# Mutating a nanobody against an ABC transporter domain-containing protein

The target was an ABC transporter domain-containing protein: MRLIARDLAFGYPERPVGRNLNLTVETGEVLCLLGPNGCGKSTLFKTLLGLLSPQGGDVSLGGDALSGLPRAEIARRVAYVPQAQDTAFPYTASDLVLMGRTAHRGVFAAPTRDDRKIAQESLAELGIAELASREVTTLSGGQRQLVLVARAMAQAAPLIVMDEPTASLDFGNQVAVLAEIRKLAARGTGVILSTHDPDQAFAVASRVALMQDGVIVAQGSPPEVLTAARLKAVYGVDVTVERLSGGQTVCVPVYPS

The starting nanobody, numbered sequentially along its chain, was: EVQLVESGGGVVQPGGSLRLSCAASGFTIRYAMMYWYRQAAGIERELIASIFFSGETNYVDSVKGRFTISRDNSENTMYLQMNSLRAEDTGLYYCAATTLDSDLLGLAYWGQGTLVTVSS

A model of the two together, with the target as the first chain:
């Protein structure tokens, strides 16, 4: 399964956000999209999912044009993890995760025992099985984000798009989500995620795309793209990029004195 | 186009009964989380009952044992059977729904409401 954006223009009616965007995500690959807030990452993701219509260019999933696919078929091919927000609806965590299984259902089919098992396993994989009966309105923002990741896992699509999946999480939960992204990719799932944190890209990405003002200004492997010079050009900050003795690469900001 | 249309509201004496209906079009209720809310004058809209696509139902304590939420998937319609009605049950009753797609957009579907008046 392969997601391809070709010469993509995206935005809202009367408000263009980006143009001339070319992007590919394949199964087993982790693509991290980095860029400053407001550069168009969320609008791009909604367009890749068919939740917004392209303003130009095209998107394809597995060789099929997105514009020609029913919503149910798109949902079987690509799952979405939006950034967690408050909700007025008192879903339980289990019900919200089970909602991801509706992508695989016939018009008249009830949830099966297997659907419920998959939902429960997805919560357990993230270490939040004990939240299953809790109403999401009672969860912290970080707990709610983990439930949304579990919903996307339960959808079991070959591709997953994640919008800032760690932004509201403490360090331990950020590591848990990143570890799950690595497992998904190792099992053959293609992942694209947005983040502000270059260290997360070094931790999980097979490829990185830097985005600025609605365009991708660089793509490639994390060491090729995430240089001190490029990070300064995009974010306006001085950093050092260091390889640790264990082989991990980290990005360390240089604070003005 | 998604629509939810409530019906069955009216005037009833304390201790009486009403059955509300919520007819859905543009999506199948089988895959939706479905809710009944009520709004009394000068008060925020409050959830009173829910029925999930799993079949599980939930009720706020003030209506437990008196109200029953149900659905008929073949008619694409949700119901609220209200028994032993009290003056404090007076209000505008709304149905609401969420699906996977609506939730991904941060949206929900709402009906326009049906009025229930419980008066002595």
């Amino acid at each position: 399964m392969r997601l391809i954006a070709r010469d993509l223009a995206f935005g809202y009616p009367e408000r263009p956000v980006g143009r001339n965007l070319n992007l590919t995500v394949e199964t087993g690959e982790v693509l991290c999209l980095l860029g400053p807030n407001g550069c168009g990452k969320s609008t791009l993701f909604k367009t890749l999912l068919g939740l917004l219509s392209p303003q130009g260019g095209d998107v394809s999933l597995g060789g099929d044009a997105l514009s020609g696919l029913p919503r149910a078929e798109i949902a079987r091919r690509v799952a979405y993890v939006p950034q967690a927000q408050d909700t007025a609806f008192p879903y339980t965590a289990s019900d919200l995760v089970l909602m991801g299984r509706t992508a695989h259902r016939g018009v008249f089919a009830a949830p099966t025992r297997d659907d419920r098992k998959i939902a429960q396993e997805s919560l357990a994989e993230l270490g939040i099985a004990e939240l299953a009966s809790r109403e999401v309105t009672t969860l912290s923002g970080g707990q709610r984000q983990l439930v949304l990741v579990a919903r996307a896992m339960a959808q079991a699509a070959p591709l997953i798009v994640m919008d800032e999946p760690t932004a509201s999480l403490d360090f331990g939960n950020q590591v848990a989500v990143l570890a799950e992204i690595r497992k998904l990719a190792a099992r053959g799932t293609g992942v694209i995620l947005s983040t502000h944190d270059p260290d997360q890209a070094f931790a999980v990405a097979s490829r990185v795309a830097l985005m600025q003002d609605g365009v991708i200004v660089a793509q490639g492997s994390p060491p090729e793209v995430l240089t001190a010079a490029r990070l300064k050009a995009v974010y306006g900050v001085d950093v050092t990029v260091e390889r640790l003795s264990g082989g991990q690469t980290v990005c360390v900001p240089v604070y003005p004195s | 186009e998604v629509q939810l249309v409530e019906s069955g509201g009216g005037v009833v004496q304390p201790g009486g009964s009403l059955r509300l209906s919520c007819a859905a079009s543009g999506f199948t209720i089988r895959y939706a989380m479905m809710y009944w809310y009520r709004q009394a004058a000068g008060i925020e809209r409050e959830l009173i009952a829910s029925i999930f696509f799993s079949g599980e139902t939930n009720y706020v304590d003030s209506v437990k044992g008196r109200f029953t939420i149900s659905r008929d998937n073949s008619e694409n319609t949700m119901y609220l059977q209200m028994n032993s009605l009290r003056a404090e049950d007076t209000g505008l009753y709304y149905c609401a729904a969420t699906t996977l797609d609506s939730d991904l957009l941060g949206l929900a579907y709402w009906g326009q409401g049906t009025l229930v008046t419980v008066s002595s």

All structures and binding effects described here were computed rather than measured.

## F53W

In the nanobody's CDR2 loop, F53 rested against the target's L98, M99, T102 and P111. Between the starting baseline and the F53W variant, the better predicted binder was the baseline. The variant could not be placed reliably, so crowding by the larger ring was only a possible explanation.

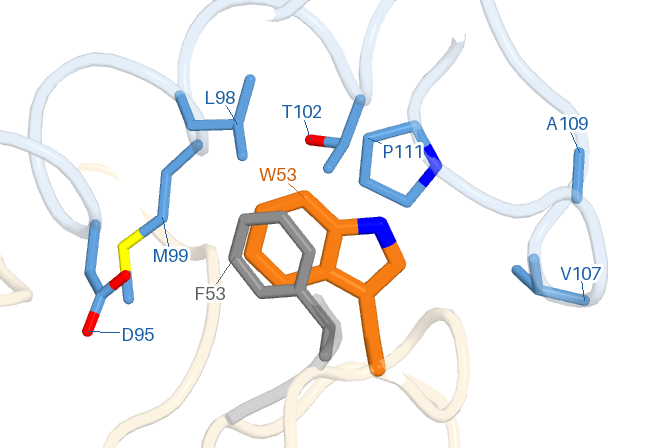
F53W near target L98, M99, T102 and P111, with the old side chain gray, the new one orange and target residues blue. Throughout, dashed lines are the polar contacts of just the one model drawn; a bond that most other predictions lack is treated as absent in the text.

## F53V

F53V put a small, branched side chain at the same largely hydrophobic patch. With this mutation, the modelled complex seemed more loosely bound. No dependable binding geometry emerged, but with its neighbors unchanged, valine may have left too much space unfilled.

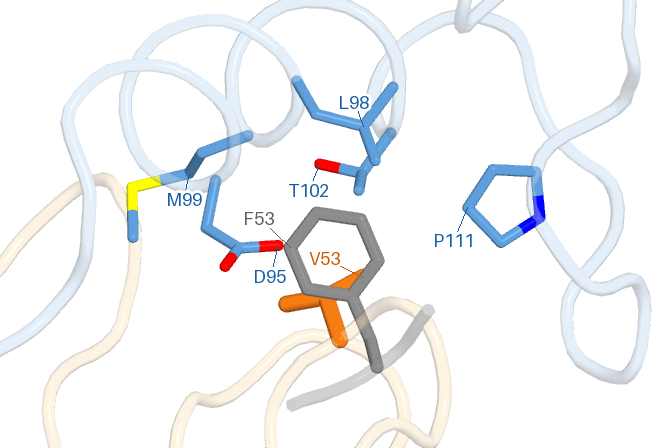
F53V beside target D95, L98, M99, T102 and P111.

## T99S

T99S removed a methyl group from a CDR3 residue that only grazed the target's M99. The variant was predicted to bind more loosely than the baseline. Its placement was uncertain, and so marginal an original contact did not explain the loss.

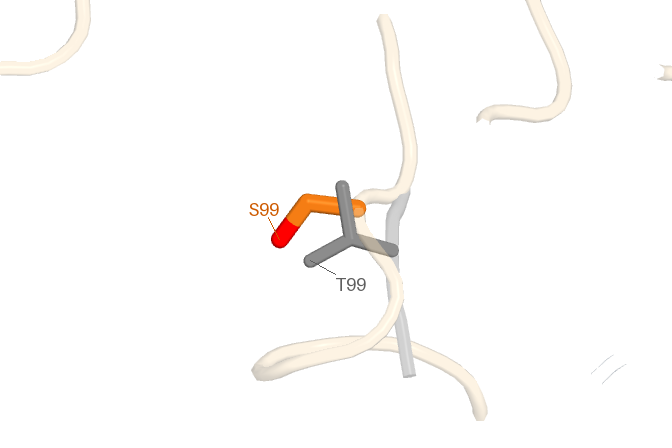
T99S overlaid on the baseline pose, with no target residue close enough to draw.

## F53Y

F53Y added a hydroxyl to the ring lying against target L98, M99, T102 and P111. Introduced into the baseline, it produced a loss in predicted binding. The new contacts were unresolved, though burying a polar group without a partner could have been costly.

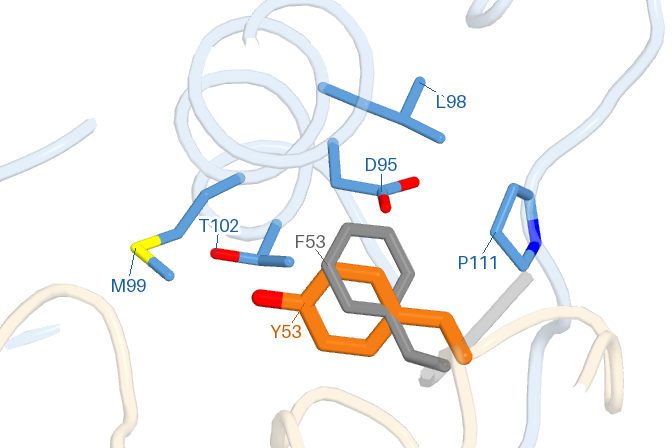
F53Y overlaid on the baseline pose, near target L98, M99, T102 and P111.

## R30I/M33R

In CDR1, R30 leaned on target F108 and A109 and hydrogen-bonded to their backbone, while M33 touched target Y91, D95 and M99. Together, R30I/M33R was a setback for predicted binding. The variant had no trustworthy pose. Losing those hydrogen bonds or burying a charge might have hurt, but the effects could not be separated.

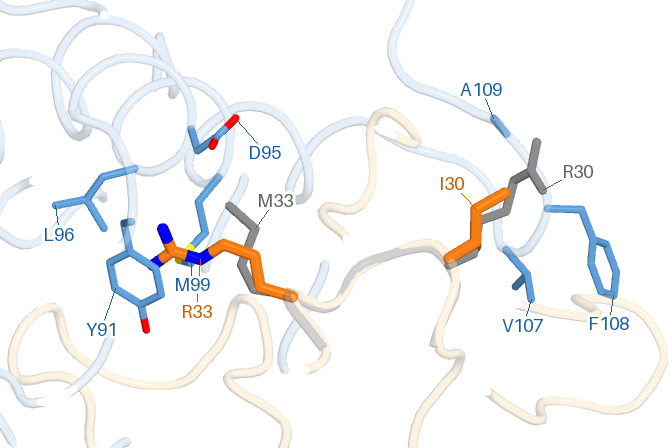
R30I/M33R overlaid on the baseline pose, near target Y91, D95, M99, F108 and A109.

## E56K/A96L

E56 in CDR2 held a negative charge near the target's equally negative D95, and A96 in CDR3 brushed target F89. Against the baseline, E56K/A96L was computed to be weaker. Neither new side chain could be located with confidence. Lysine should have relieved the repulsion, so perhaps it reached poorly or the bulkier leucine did not fit.

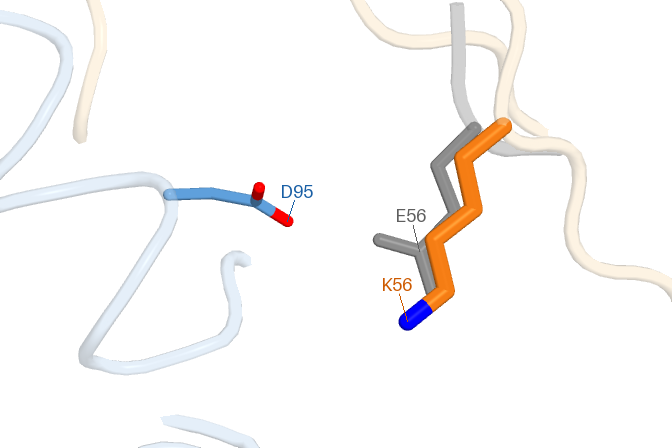
E56K overlaid on the baseline pose, beside target D95.

## Y31D

Y31 in CDR1 lay across target T102, R105, G106 and V107, hydrogen-bonding to the backbone of the last two. Of the baseline and Y31D, the baseline was expected to bind better. The variant's orientation remained unclear, but a short, charged aspartate probably could not replace the broad aromatic surface.

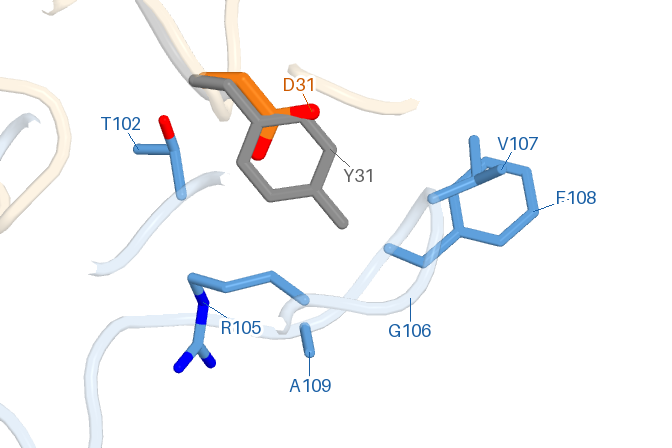
Y31D overlaid on the baseline pose, near target T102, R105, G106 and V107.

## E56R

E56R reversed the binder's charge next to target D95, this time as a single mutation. With it, the modelled complex seemed far more tightly bound, and the variant became the baseline.

R56 formed a salt bridge with target D95 and a hydrogen bond to the backbone of target P90. Turning repulsion into attraction likely drove the gain, helped by arginine's ability to donate hydrogen bonds in several directions. Elsewhere, CDR3 gained packing against target L51 and M99, while CDR1 gave up some contacts with target G106, V107 and F108.

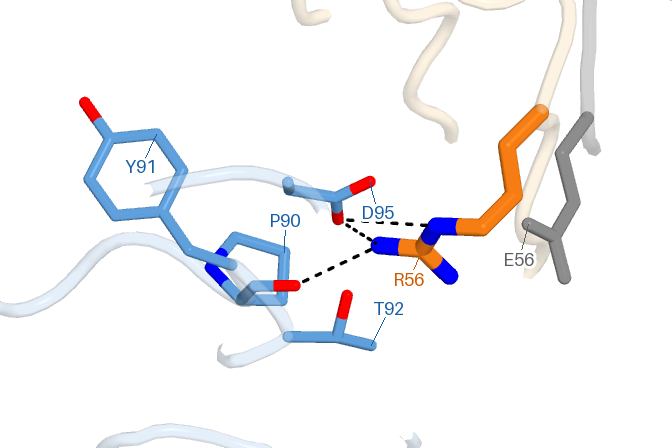
E56R among target P90, Y91, T92 and D95.

## S50G/F53R

In CDR2, S50 scarcely reached target P90, while F53 covered target L98, M99, T102 and P111. The S50G/F53R variant was predicted to be far looser than the new baseline. It yielded no reliable arrangement. A charge on the hydrophobic patch, extra flexibility from glycine, or both could have been responsible.

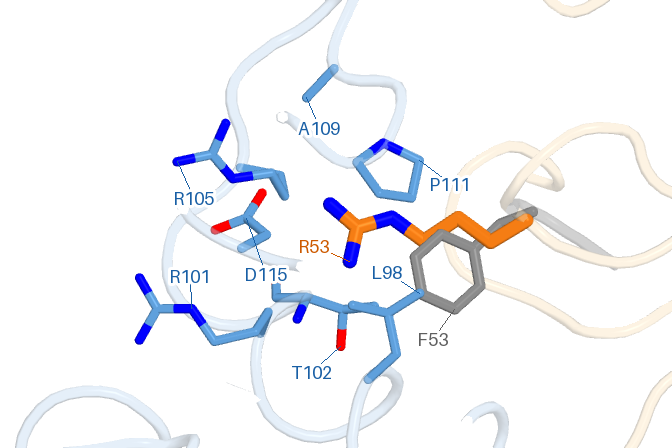
F53R overlaid on the baseline pose, near target L98, R101, T102, R105 and P111.

## S54Q/L105V

S54 in CDR2 touched target P111 and hydrogen-bonded through its backbone to target R116, and L105 in CDR3 sat against target K46 and L51. In the baseline, S54Q/L105V produced a large loss in computed binding. The resulting interface was too uncertain to read. Glutamine may have been too long for its site, or valine too short.

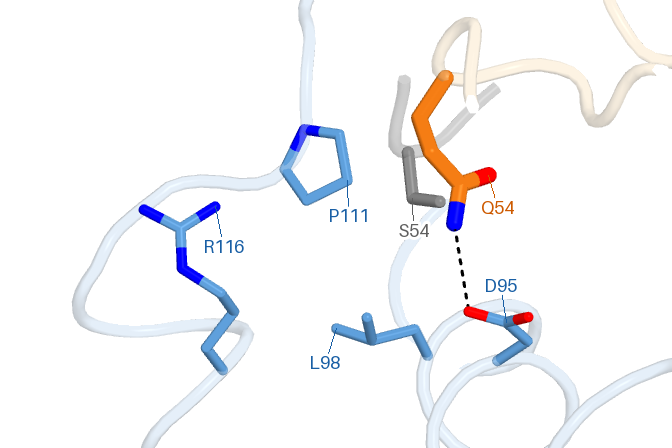
S54Q near target D95, L98, P111 and R116.

## R56I

R56I replaced the arginine that engaged the target's D95 and P90 backbone. It was a major setback for predicted binding. I56 made no lasting contact with the target. Since isoleucine carries no charge, this suggested that arginine's polar bonds mattered beyond simply removing glutamate's repulsion.

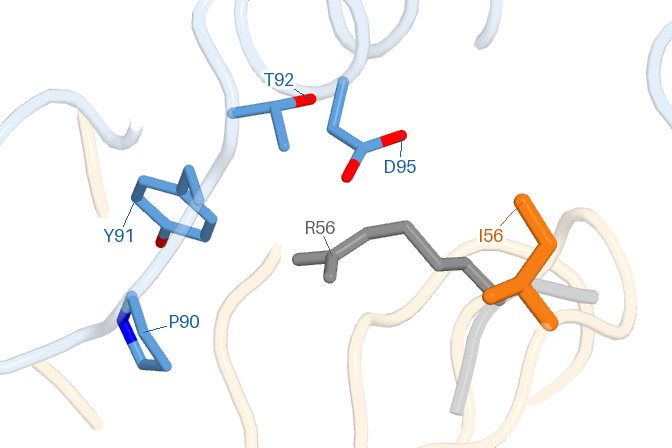
R56I beside target P90, Y91, T92 and D95.

## R30G/N58K

In the current baseline, R30 hydrogen-bonded to the backbone of target V107, and N58 in CDR2 only skimmed target E135. Compared with that design, R30G/N58K was predicted to be stronger, and both mutations were carried forward.

G30 had no persistent target contact, while K58 formed a salt bridge with target E135. That charge pair was a plausible source of the gain, although glycine might also have relaxed CDR1, and neither mutation was tested alone.

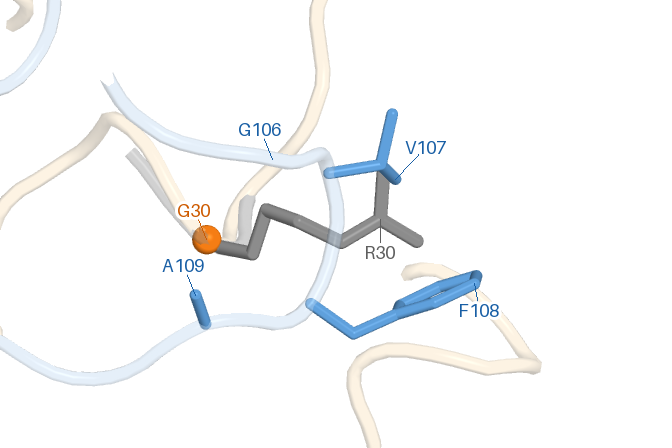
R30G beside target G106, V107, F108 and A109.

## Y31W/F53V

The binder's Y31 now touched target R105 and G106 and hydrogen-bonded to the R105 backbone, while F53 still met target L98, M99, T102 and P111. Between the baseline and Y31W/F53V, the better predicted binder was the variant, which became the baseline.

W31 nestled against target R101, T102, R105, A110 and P111 and hydrogen-bonded to the F108 backbone. V53 kept contact with target L98 and P111. Elsewhere in the binder, T28 reached target A109 and S54 gained hydrogen bonds to target D95 and R116. Binder Y37 and T98 lost contact with target F89, and T98 lost its hydrogen bond to target Y91.

F53V alone had weakened predicted binding in the starting design, so context evidently mattered. Valine may have made room for tryptophan over their shared patch, but Y31W was never tried alone, and the baseline had changed too.

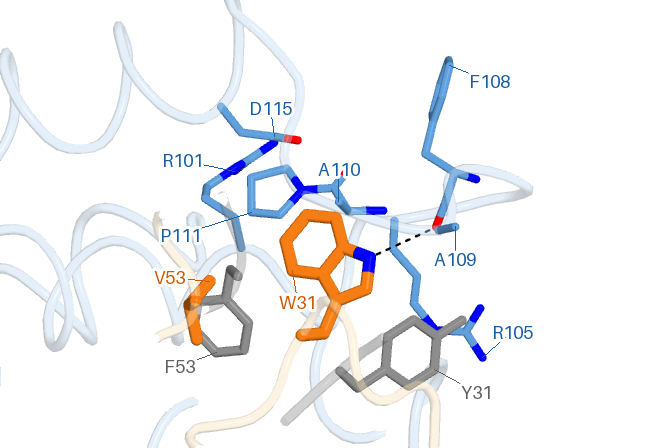
Y31W/F53V near target R101, R105, F108, A110 and P111.

## F52N

F52N replaced a CDR2 ring resting on target P90, Y91 and D95. With this mutation, the modelled complex seemed more loosely bound, and the baseline stood.

N52 touched and hydrogen-bonded to target D95 but no longer reached P90 or Y91. Binder Y35 and Y37 picked up contacts with target P90 and F89, respectively. However, R56 lost its salt bridge to target D95, and S54 its backbone bond to target R116. The new hydrogen bond apparently did not repay these losses.

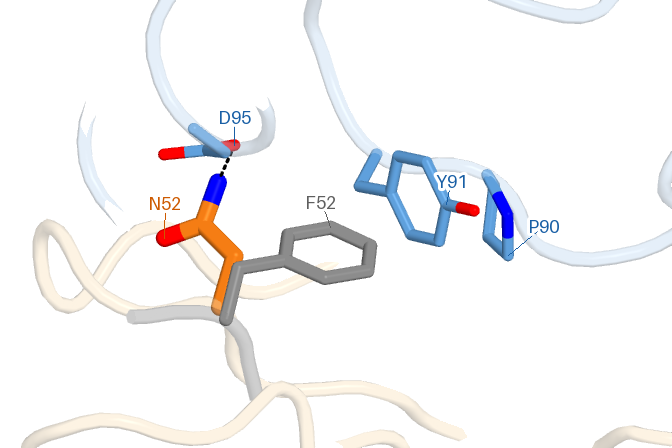
F52N beside target P90, Y91 and D95.

## The design with R30G/Y31W/F53V/E56R/N58K

The best design had a confidently modelled interface and was predicted to bind far better than the start: EVQLVESGGGVVQPGGSLRLSCAASGFTIGWAMMYWYRQAAGIERELIASIFVSGRTKYVDSVKGRFTISRDNSENTMYLQMNSLRAEDTGLYYCAATTLDSDLLGLAYWGQGTLVTVSS

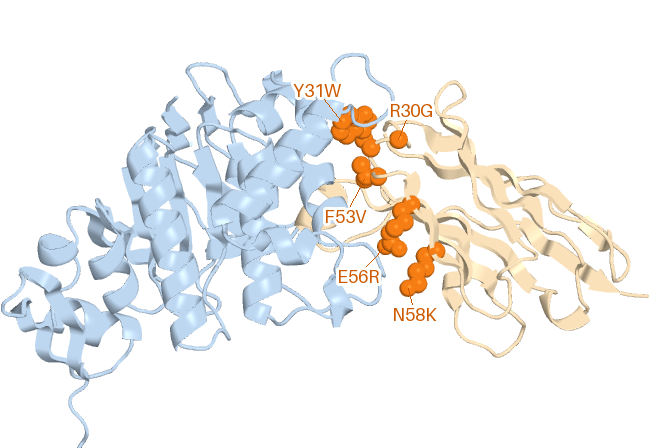
The whole complex, with the target pale blue, the binder pale orange and side chains that differ from the start as orange spheres.

## What the predictions favored

The clearest preference was for arginine at binder position 56, facing target D95 and the P90 backbone. Lysine at 58, opposite target E135, was favored together with glycine at 30. The predictions also favored phenylalanine at 52 and a large aromatic at 31 beside a hydrophobic residue at 53, with tryptophan and valine the best pair tried.

The binder's CDR3 supplied further contacts: D101 and D103 paired with target R71 and R151, while L100, L104 and L105 provided nonpolar packing. None of these was tested individually.

The changes to avoid were an acidic or nonpolar residue at binder position 56, aspartate at 31, asparagine at 52, serine at 99, and replacing F53 on its own.